Q: What are the two sequences?

A: The target, an ORC1/DEAH AAA+ ATPase domain-containing protein from Actinomycetes, possibly just one domain, is: MTRGPITPTEAADDEGADHYLNLPGAHVVATDALLAVRDNLADVIEAKAMMCVHGDAGLGKTLSVNTSLREQPAGSVCRVQFRARPTPRDIRHTLFEALAIGGDPPRKPIEFDRVLKDVLAERFRVLVCDEAQWMSRECFEYWRHLWDDRFTDMAIVFVGGGDCYEVLRREPMLSSRVYVWQEFRRMPRAQVLRVIPAYHRIWANTDPELIAFADKSAGHGNFRSWAKITAHAARTLDKIGRDTVDGDVLGYVFSKLSGRSS

The starting nanobody, numbered sequentially rather than by an antibody scheme, is: EVQLVESGGGLVQAGGSLRLSCAASGFTFSDYIMTWYRQAPGKEREWVAAIFSGGDIRYADSVKGRFTISRDNSKNTVYLQMNSLKPEDTAVYYCNVRIPIDGGATRNYWGQGTQVTVSS

In silico complex, binder last:
């Protein structure tokens, strides 16, 4: 925490979710949201309950959950991710692979469920279901089915956009099992001014008003956006042999961002 | 408007028992998970036990087998029966409920706490 640039091995292998730590010189910073996730997740784990982490893309949800789980015993965190519209069958197969169960998956759902439940009963796990906004109510009911079993031993963390919140919140049988609802919002200005100087050295001595301007113009309290700004600024600083963003550098970066908007 | 009021604490010899109660008001009690926490002097608040709206129960390893959580939805009350008490159980015991609010965040509500002191 006190130094060093980068990033757990798992974060380095992630695609799409938390790329802002792939930038050389970027650091994990203790945002209000990260600290809240850490504390809440500890309680969810103690209760062996469900948690819903939700909010817009690029706000650091996945990073905050992964960071908070780093101290868990080896093999006690099982991560799954879905692209579009999975079925309960897709969940079974994804879990079979993620739990590293040997042999061929059973063909009959009843036998498949038994195998999964037997494995999930052997020891405690935290199951992280990322991109949960793609799951239907039927899929969430299948997760609840696994969780409700007398012998399975797990906490479940759903991470995703607002659609996952809406489905879980709307269904009483699902929402009654969610111990914590953690919303991620864009960082307010005061937090941006505290966090960005710690995120990357090129901002450490930058005039706070320039940081505020960059946030209003392009960052918008979003780490993914700030990673883009920081990457352009770092490249510019490397070219001119300097190490701190000032007004001239920021102006140049914004001219490049305007010309490069996709 | 949400109120949680703990009672039943006191001084007890090691090996003894106490029953804590938490009377709740200002929300639909039967819909929510009720939790007991405790905090010893100079230490962080520690999760102890939870009872879910559907009746599922969870305990911290340090109290499993000795403590029993229960609820009576007709009285809007959650209980903690503490048996085989040890000096390390000495703490202020807090009742908690987590209630979702608009926008998808959760608000924590706490009671004032009840002191449990276990003498050796």
């Amino acid at each position: 925490m006190t130094r060093g640039p980068i990033t757990p091995t798992e974060a380095a292998d992630d695609e799409g979710a938390d790329h802002y730590l792939n930038l050389p010189g970027a650091h994990v910073v203790a945002t209000d949201a990260l600290l809240a996730v850490r504390d809440n997740l500890a309680d969810v784990i103690e209760a062996k309950a469900m948690m819903c982490v939700h909010g817009d893309a690029g706000l650091g949800k996945t990073l905050s959950v992964n960071t908070s789980l780093r101290e868990q015993p080896a093999g006690s965190v099982c991560r799954v991710q879905f692209r579009a519209r999975p079925t309960p069958r897709d969940i079974r197969h994804t879990l079979f692979e993620a739990l590293a169960i040997g042999g061929d998956p059973p063909r009959k759902p009843i036998e498949f469920d038994r195998v999964l439940k037997d494995v999930l009963a052997e020891r405690f796990r935290v199951l992280v279901c990322d991109e949960a906004q793609w799951m239907s109510r039927e899929c969430f009911e299948y997760w609840r089915h696994l969780w409700d079993d007398r012998f399975t031993d797990m906490a479940i963390v759903f991470v995703g956009g607002g659609d996952c919140y809406e489905v879980l919140r709307r269904e009483p049988m699902l929402s009654s099992r969610v111990y914590v609802w953690q919303e991620f919002r864009r960082m307010p200005r005061a937090q941006v001014l505290r966090v960005i100087p710690a995120y990357h050295r090129i901002w450490a001595n930058t005039d706070p008003e320039l940081i505020a301007f960059a946030d209003k113009s392009a960052g918008h309290g979003n780490f993914r956006s700030w990673a883009k700004i920081t990457a352009h600024a770092a490249r510019t600083l490397d070219k001119i042999g300097r190490d701190t963003v000032d007004g001239d550098v920021l102006g140049y970066v914004f001219s490049k961002l305007s010309g490069r908007s996709s | 408007e949400v109120q949680l009021v703990e009672s039943g604490g006191g001084l007890v010899q090691a090996g003894g028992s106490l029953r804590l109660s938490c009377a709740a008001s200002g929300f639909t009690f039967s819909d929510y998970i009720m939790t007991w926490y405790r905090q010893a002097p100079g230490k962080e608040r520690e999760w102890v036990a939870a009872i879910f709206s559907g009746g599922d129960i969870r305990y911290a390893d340090s109290v499993k087998g000795r403590f029993t959580i229960s609820r009576d939805n007709s009285k809007n009350t959650v209980y903690l029966q503490m048996n085989s008490l040890k000096p390390e159980d000495t703490a202020v015991y807090y009742c908690n409920v987590r209630i979702p609010i608009d926008g998808g965040a959760t608000r924590n509500y706490w009671g004032q706490g009840t002191q449990v002191t276990v003498s050796s």

Q: Where does it sit?

A: Binder I33, T35, W47 and R98 surround target loop residue Y179, and R98 forms a salt bridge with helical D43. CDR2 lies by target A47, K48 and W147, while CDR3 reaches the strands carrying H54 and W181. All structures are computed rather than measured, and each outcome reflects how a structure prediction model rates the variant's interface. Edited residues are the binder's, and their partners are the target's. The parent is the best design so far.

Q: Trial 1 makes I33P in CDR1, D56P in CDR2 and T106S in CDR3. I33 rests on Y179, D56 sits near D148, and T106 hydrogen-bonds to W181's backbone. What happens?

A: The variant ranks higher and becomes the parent. P33 touches S176 and Y179, P56 meets W147, and S106 packs against V180 and pairs backbones with W181. Removing the repulsion between two aspartates plausibly helps, though no edit is isolated.

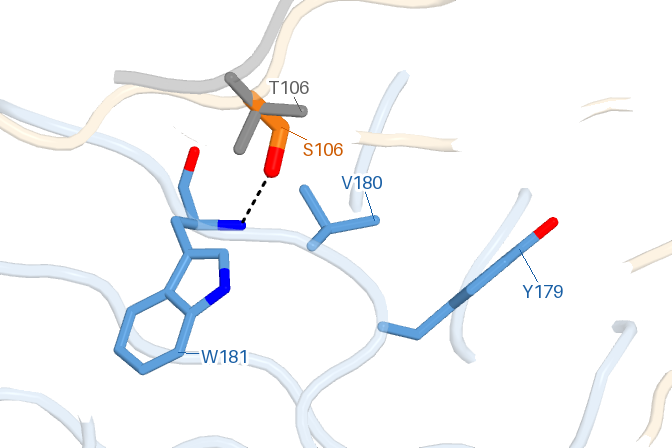
T106S beside target Y179, V180 and W181, with the old side chain gray, the new orange and the target blue. These views use one predicted model apiece and draw its polar contacts as dashes; some don't hold up in repeat predictions, and the text doesn't count them.

Q: Trial 2 tries R58H, R98S and S106I. In CDR2, R58 bonds to the backbone of K48 and W147. In CDR3, R98 holds D43 and Y179, and S106 lies along V180 and W181.

A: The calculation strongly disfavors it, finding no reliable placement. Histidine and serine lack arginine's reach, and serine cannot form the salt bridge, so several anchors may fail together.

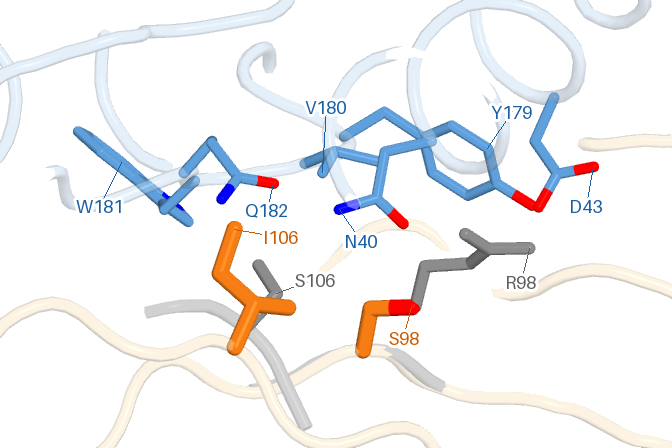
S106I and R98S overlaid on the parent's pose, near target D43, Y179 and W181.

Q: Trial 3 is P100L alone, in CDR3, where proline touches R169 and W181.

A: It is predicted to improve binding and is carried forward. Leucine keeps those contacts and adds Y165, probably filling the space by the aromatic rings more fully.

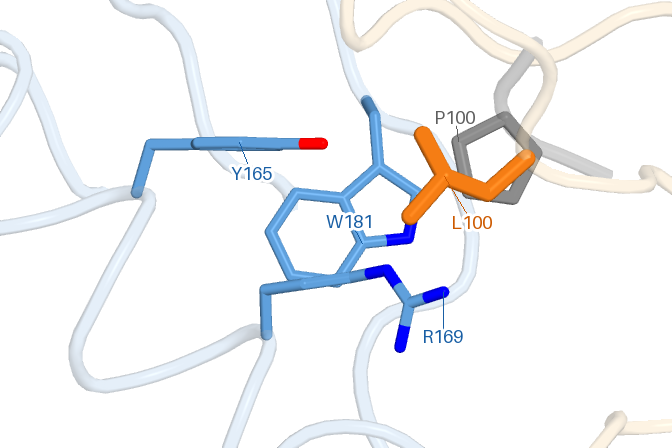
P100L with target Y165, R169 and W181.

Q: Trial 4 pairs S53H with L100K. The backbone of S53, in CDR2, bonds to S176 and R177, and L100 sits against Y165, R169 and W181.

A: This ranks far lower, with no dependable pose. Lysine would bring positive charge near R169, although histidine's bulk could also be responsible.

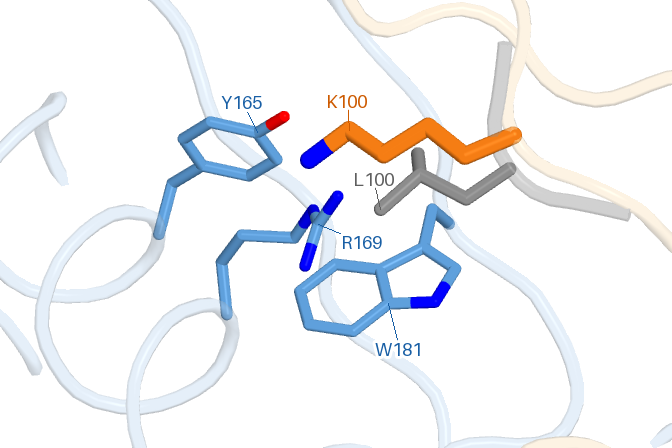
L100K overlaid on the parent's pose, by target Y165, R169 and W181.

Q: Trial 5 combines F52L, N96G and L100I. F52, in CDR2, contacts A49, W147 and R177; N96, in CDR3, grazes Y179; and L100 lies by Y165 and W181.

A: Binding is predicted to be greatly impaired, and the placement is uncertain. Losing the aromatic ring, loosening the base of CDR3 or shifting leucine's branch point could each contribute.

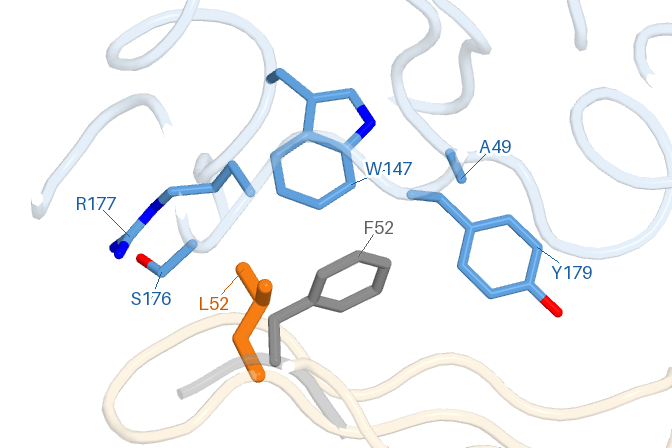
F52L overlaid on the parent's pose, near target A49, W147 and R177.

Q: What about G54S with L100F in trial 6? Binder G54, in CDR2, bonds to R177 through its backbone, and L100 has the same neighbors.

A: The pair is heavily disfavored and yields no trustworthy complex. Phenylalanine may be too large for leucine's niche, but the serine's effect cannot be separated.

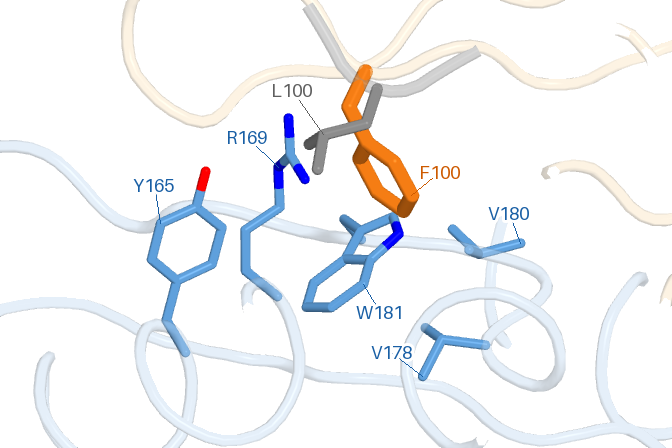
L100F overlaid on the parent's pose, among target Y165, R169 and W181.

Q: Trial 7 makes P56I and G104Y. P56 touches W147 and D148, while the backbone of G104, in CDR3, bonds to target H54.

A: It ranks much lower. I56 still meets W147, and Y104 keeps the H54 bond while reaching E183 and R185. However, CDR2 loses backbone bonds to S176 and R177, suggesting that the added contacts come with a poorer fit elsewhere.

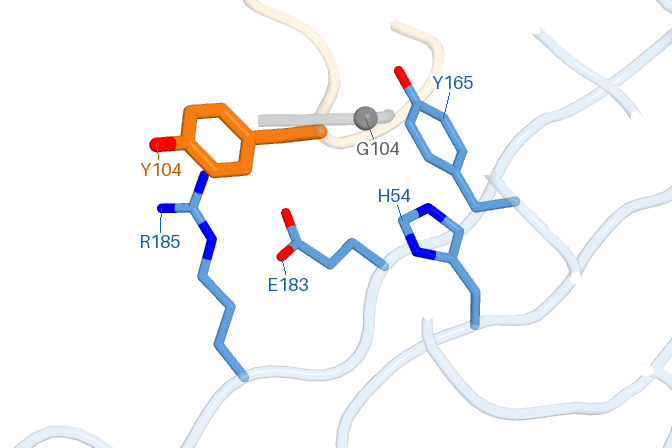
G104Y with target H54, E183 and R185.

Q: Trial 8 brings P33D, T35S and F52L. In CDR1, P33 and T35 both rest on Y179, and F52 lies against A49, W147 and R177.

A: The ranking is essentially unchanged, so the parent stays. The nanobody adopts another pose, with D33 and S35 bonding to the backbone of target G102 and G103, and L52 brushing I101 and V119. The tie therefore does not show that the original site tolerates these edits.

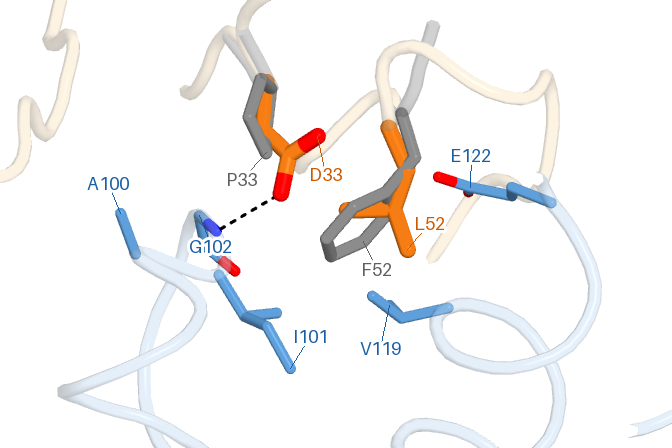
F52L and P33D near target I101, G102 and V119, with the parent laid onto the new pose.

Q: Trial 9 has F52Q, N96M and R98I. F52 contacts W147 and its neighbors, N96 skims Y179, and R98 bridges to D43.

A: A large drop in binding is predicted, in a pose unlike the parent's. Q52 bonds to the backbone of target I101, I98 touches target A100, and M96 has no consistent partner. Without the ring and salt bridge, the original site probably loses its hold.

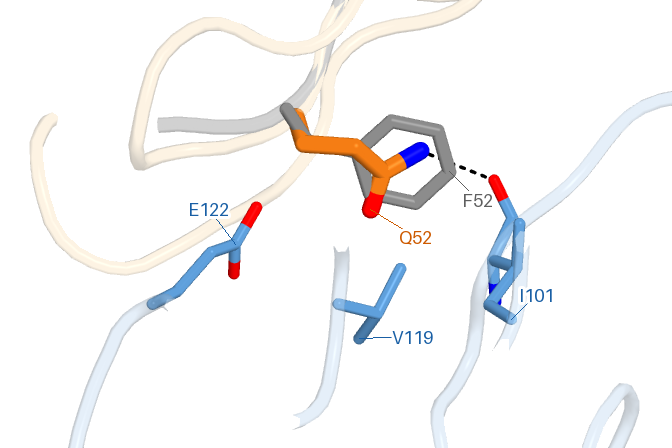
F52Q near target I101, V119 and E122, with the parent laid onto the new pose.

Q: Trial 10 makes S30D in CDR1 and R107Y in CDR3. Neither old residue consistently touches the target.

A: The calculation favors it, and both edits are kept. The new residues make no lasting contact either, and binder S53 loses its bond to S176, so the contacts do not explain the gain.

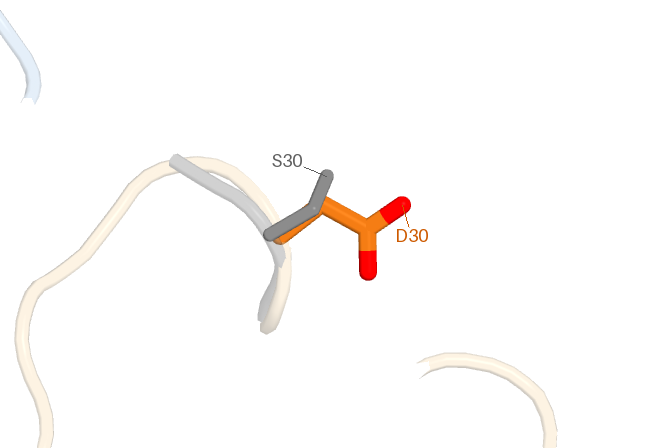
S30D, with no target residue close enough to draw.

Q: Trial 11 tries G54A, I57T and A105S. Binder G54 grazes R177, I57 in CDR2 has no regular partner, and A105 in CDR3 brushes W181 and E183.

A: It ranks about level, and the parent stands. A54 touches M173 and bonds to R177, S105 bonds to E183's backbone, and T57 stays unengaged. Lost contacts between binder S53 and R177, and binder P56 and D148, may offset these.

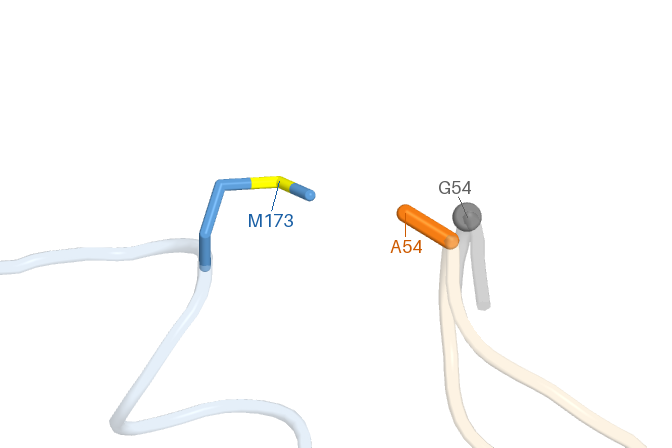
G54A beside target M173.

Q: Trial 12 makes D30S, P33V and S106T. D30 has no partner, P33 rests on Y179, and S106 runs along V180 and W181.

A: This is predicted to impair binding. S30 remains free, V33 still meets Y179, and T106 keeps the bonds to W181 while also packing against it. Such similar contacts leave the decline unexplained, though two edits reverse changes from favored trials.

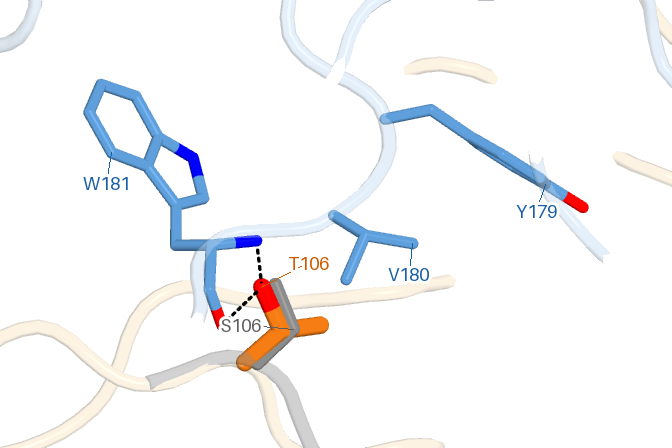
S106T with target Y179, V180 and W181.

Q: Trial 13 combines G54A, N96L and A105S. Binder G54 lightly touches R177, N96 now hydrogen-bonds to Y179, and A105 skims W181 and E183.

A: The variant ranks higher and becomes the parent. A54 bonds to R177 through its backbone, and S105 to E183's backbone. L96 makes no steady contact, while binder T35 and F52 gain a bond and packing, respectively, with Y179. Compared with trial 11, either adding leucine or retaining I57 could make the difference.

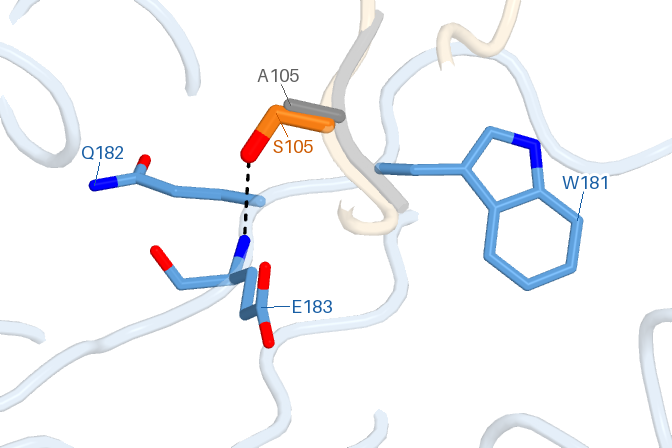
A105S beside target W181, Q182 and E183.

Q: Trial 14 is R58I alone. The arginine lies against A47 and K48 and bonds to their backbone.

A: It is strongly disfavored. Isoleucine keeps only the packing against A47. Arginine's long, hydrogen-donating side chain likely suits the backbone carbonyls here, which a hydrocarbon cannot satisfy.

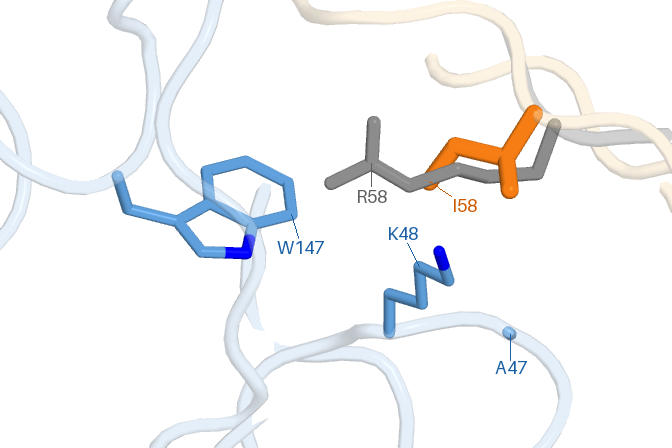
R58I with target A47, K48 and W147.

Q: Trial 15 makes P33I, G104A and S105P. P33 touches Y179, G104 bonds to target H54, and S105 to E183's backbone.

A: It ranks far below the parent, without a credible pose. Replacing glycine and inserting proline both restrict the backbone, which may keep CDR3 from lying along the target's strands. P33I could contribute too.

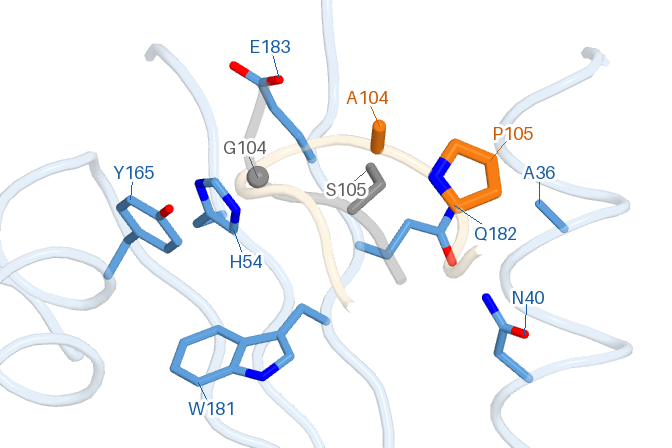
S105P and G104A overlaid on the parent's pose, near target H54, W181 and E183.

Q: Trial 16 pairs R58M with S106I. R58 holds the backbone of A47 and K48, and S106 bonds to W181's.

A: Predicted binding falls sharply, and no placement is convincing. Methionine has length but cannot donate arginine's hydrogen bonds, echoing trial 14. Isoleucine also removes the hydroxyl at 106, with a cost that is not isolated.

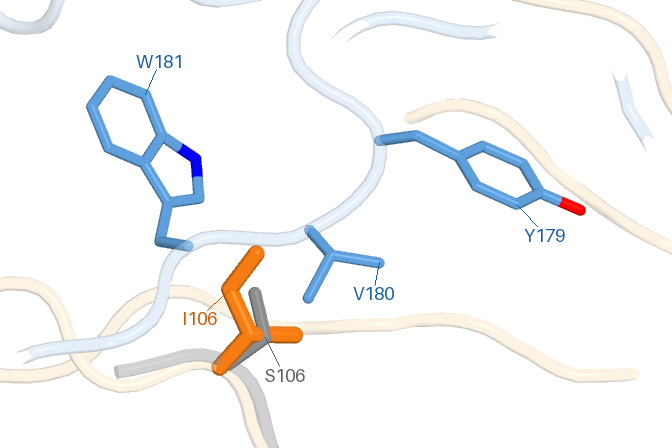
S106I overlaid on the parent's pose, beside target Y179, V180 and W181.

Q: Trial 17 makes F52L, R98Q and L100F. F52 touches W147, R177 and Y179; R98 binds D43 and Y179; and L100 meets Y165 and W181.

A: The calculation disfavors it by a wide margin and settles on no pose. Glutamine lacks the charge to pair with D43, and both hydrophobic contacts change shape, so the cause may be shared.

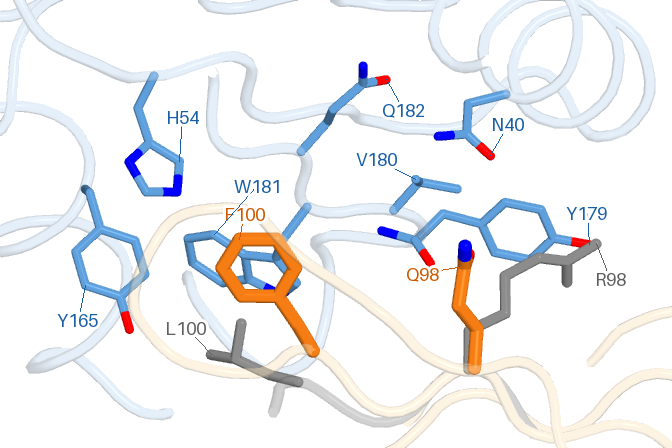
R98Q and L100F overlaid on the parent's pose, near target Y165, Y179 and W181.

Q: Which design is best overall?

A: The one from trial 13, which ranks far above the start and has a confidently predicted interface. It carries S30D, I33P, G54A, D56P, N96L, P100L, A105S, S106S's serine from T106S, and R107Y.

Its sequence is: EVQLVESGGGLVQAGGSLRLSCAASGFTFDDYPMTWYRQAPGKEREWVAAIFSAGPIRYADSVKGRFTISRDNSKNTVYLQMNSLKPEDTAVYYCLVRILIDGGSSYNYWGQGTQVTVSS

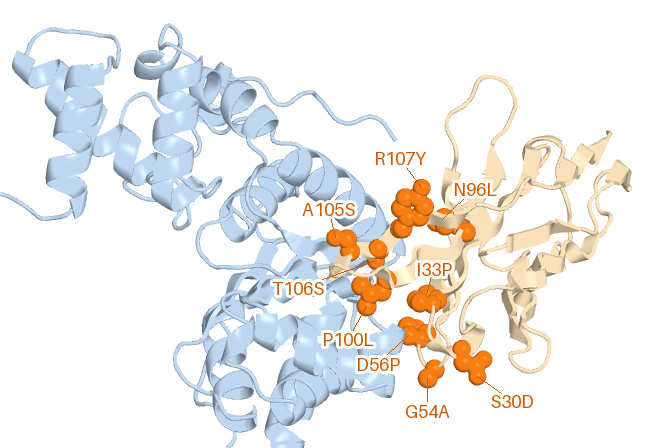
The final complex, with the target pale blue, the binder pale orange and side chains that differ from the start as orange spheres.

Q: What does this target want from a binder?

A: The clearest evidence comes from single edits: the predictions favor arginine at binder 58, bonding to the backbone of target A47 and K48, and leucine at 100, against Y165 and W181.

Combined edits suggest the rest. The calculation prefers R98 reaching target D43, an aromatic ring at 52 beside W147, and P33 and T35 around Y179. It also favors proline over aspartate at 56, near acidic D148, and small residues at 104 to 106, namely glycine and two serines, which hydrogen-bond to target H54, E183 and W181.

Going by these predictions, avoid replacing either arginine, putting charge or a large ring at 100, or adding bulk or rigidity to that stretch of CDR3. Extra contacts alone do not ensure a higher rank.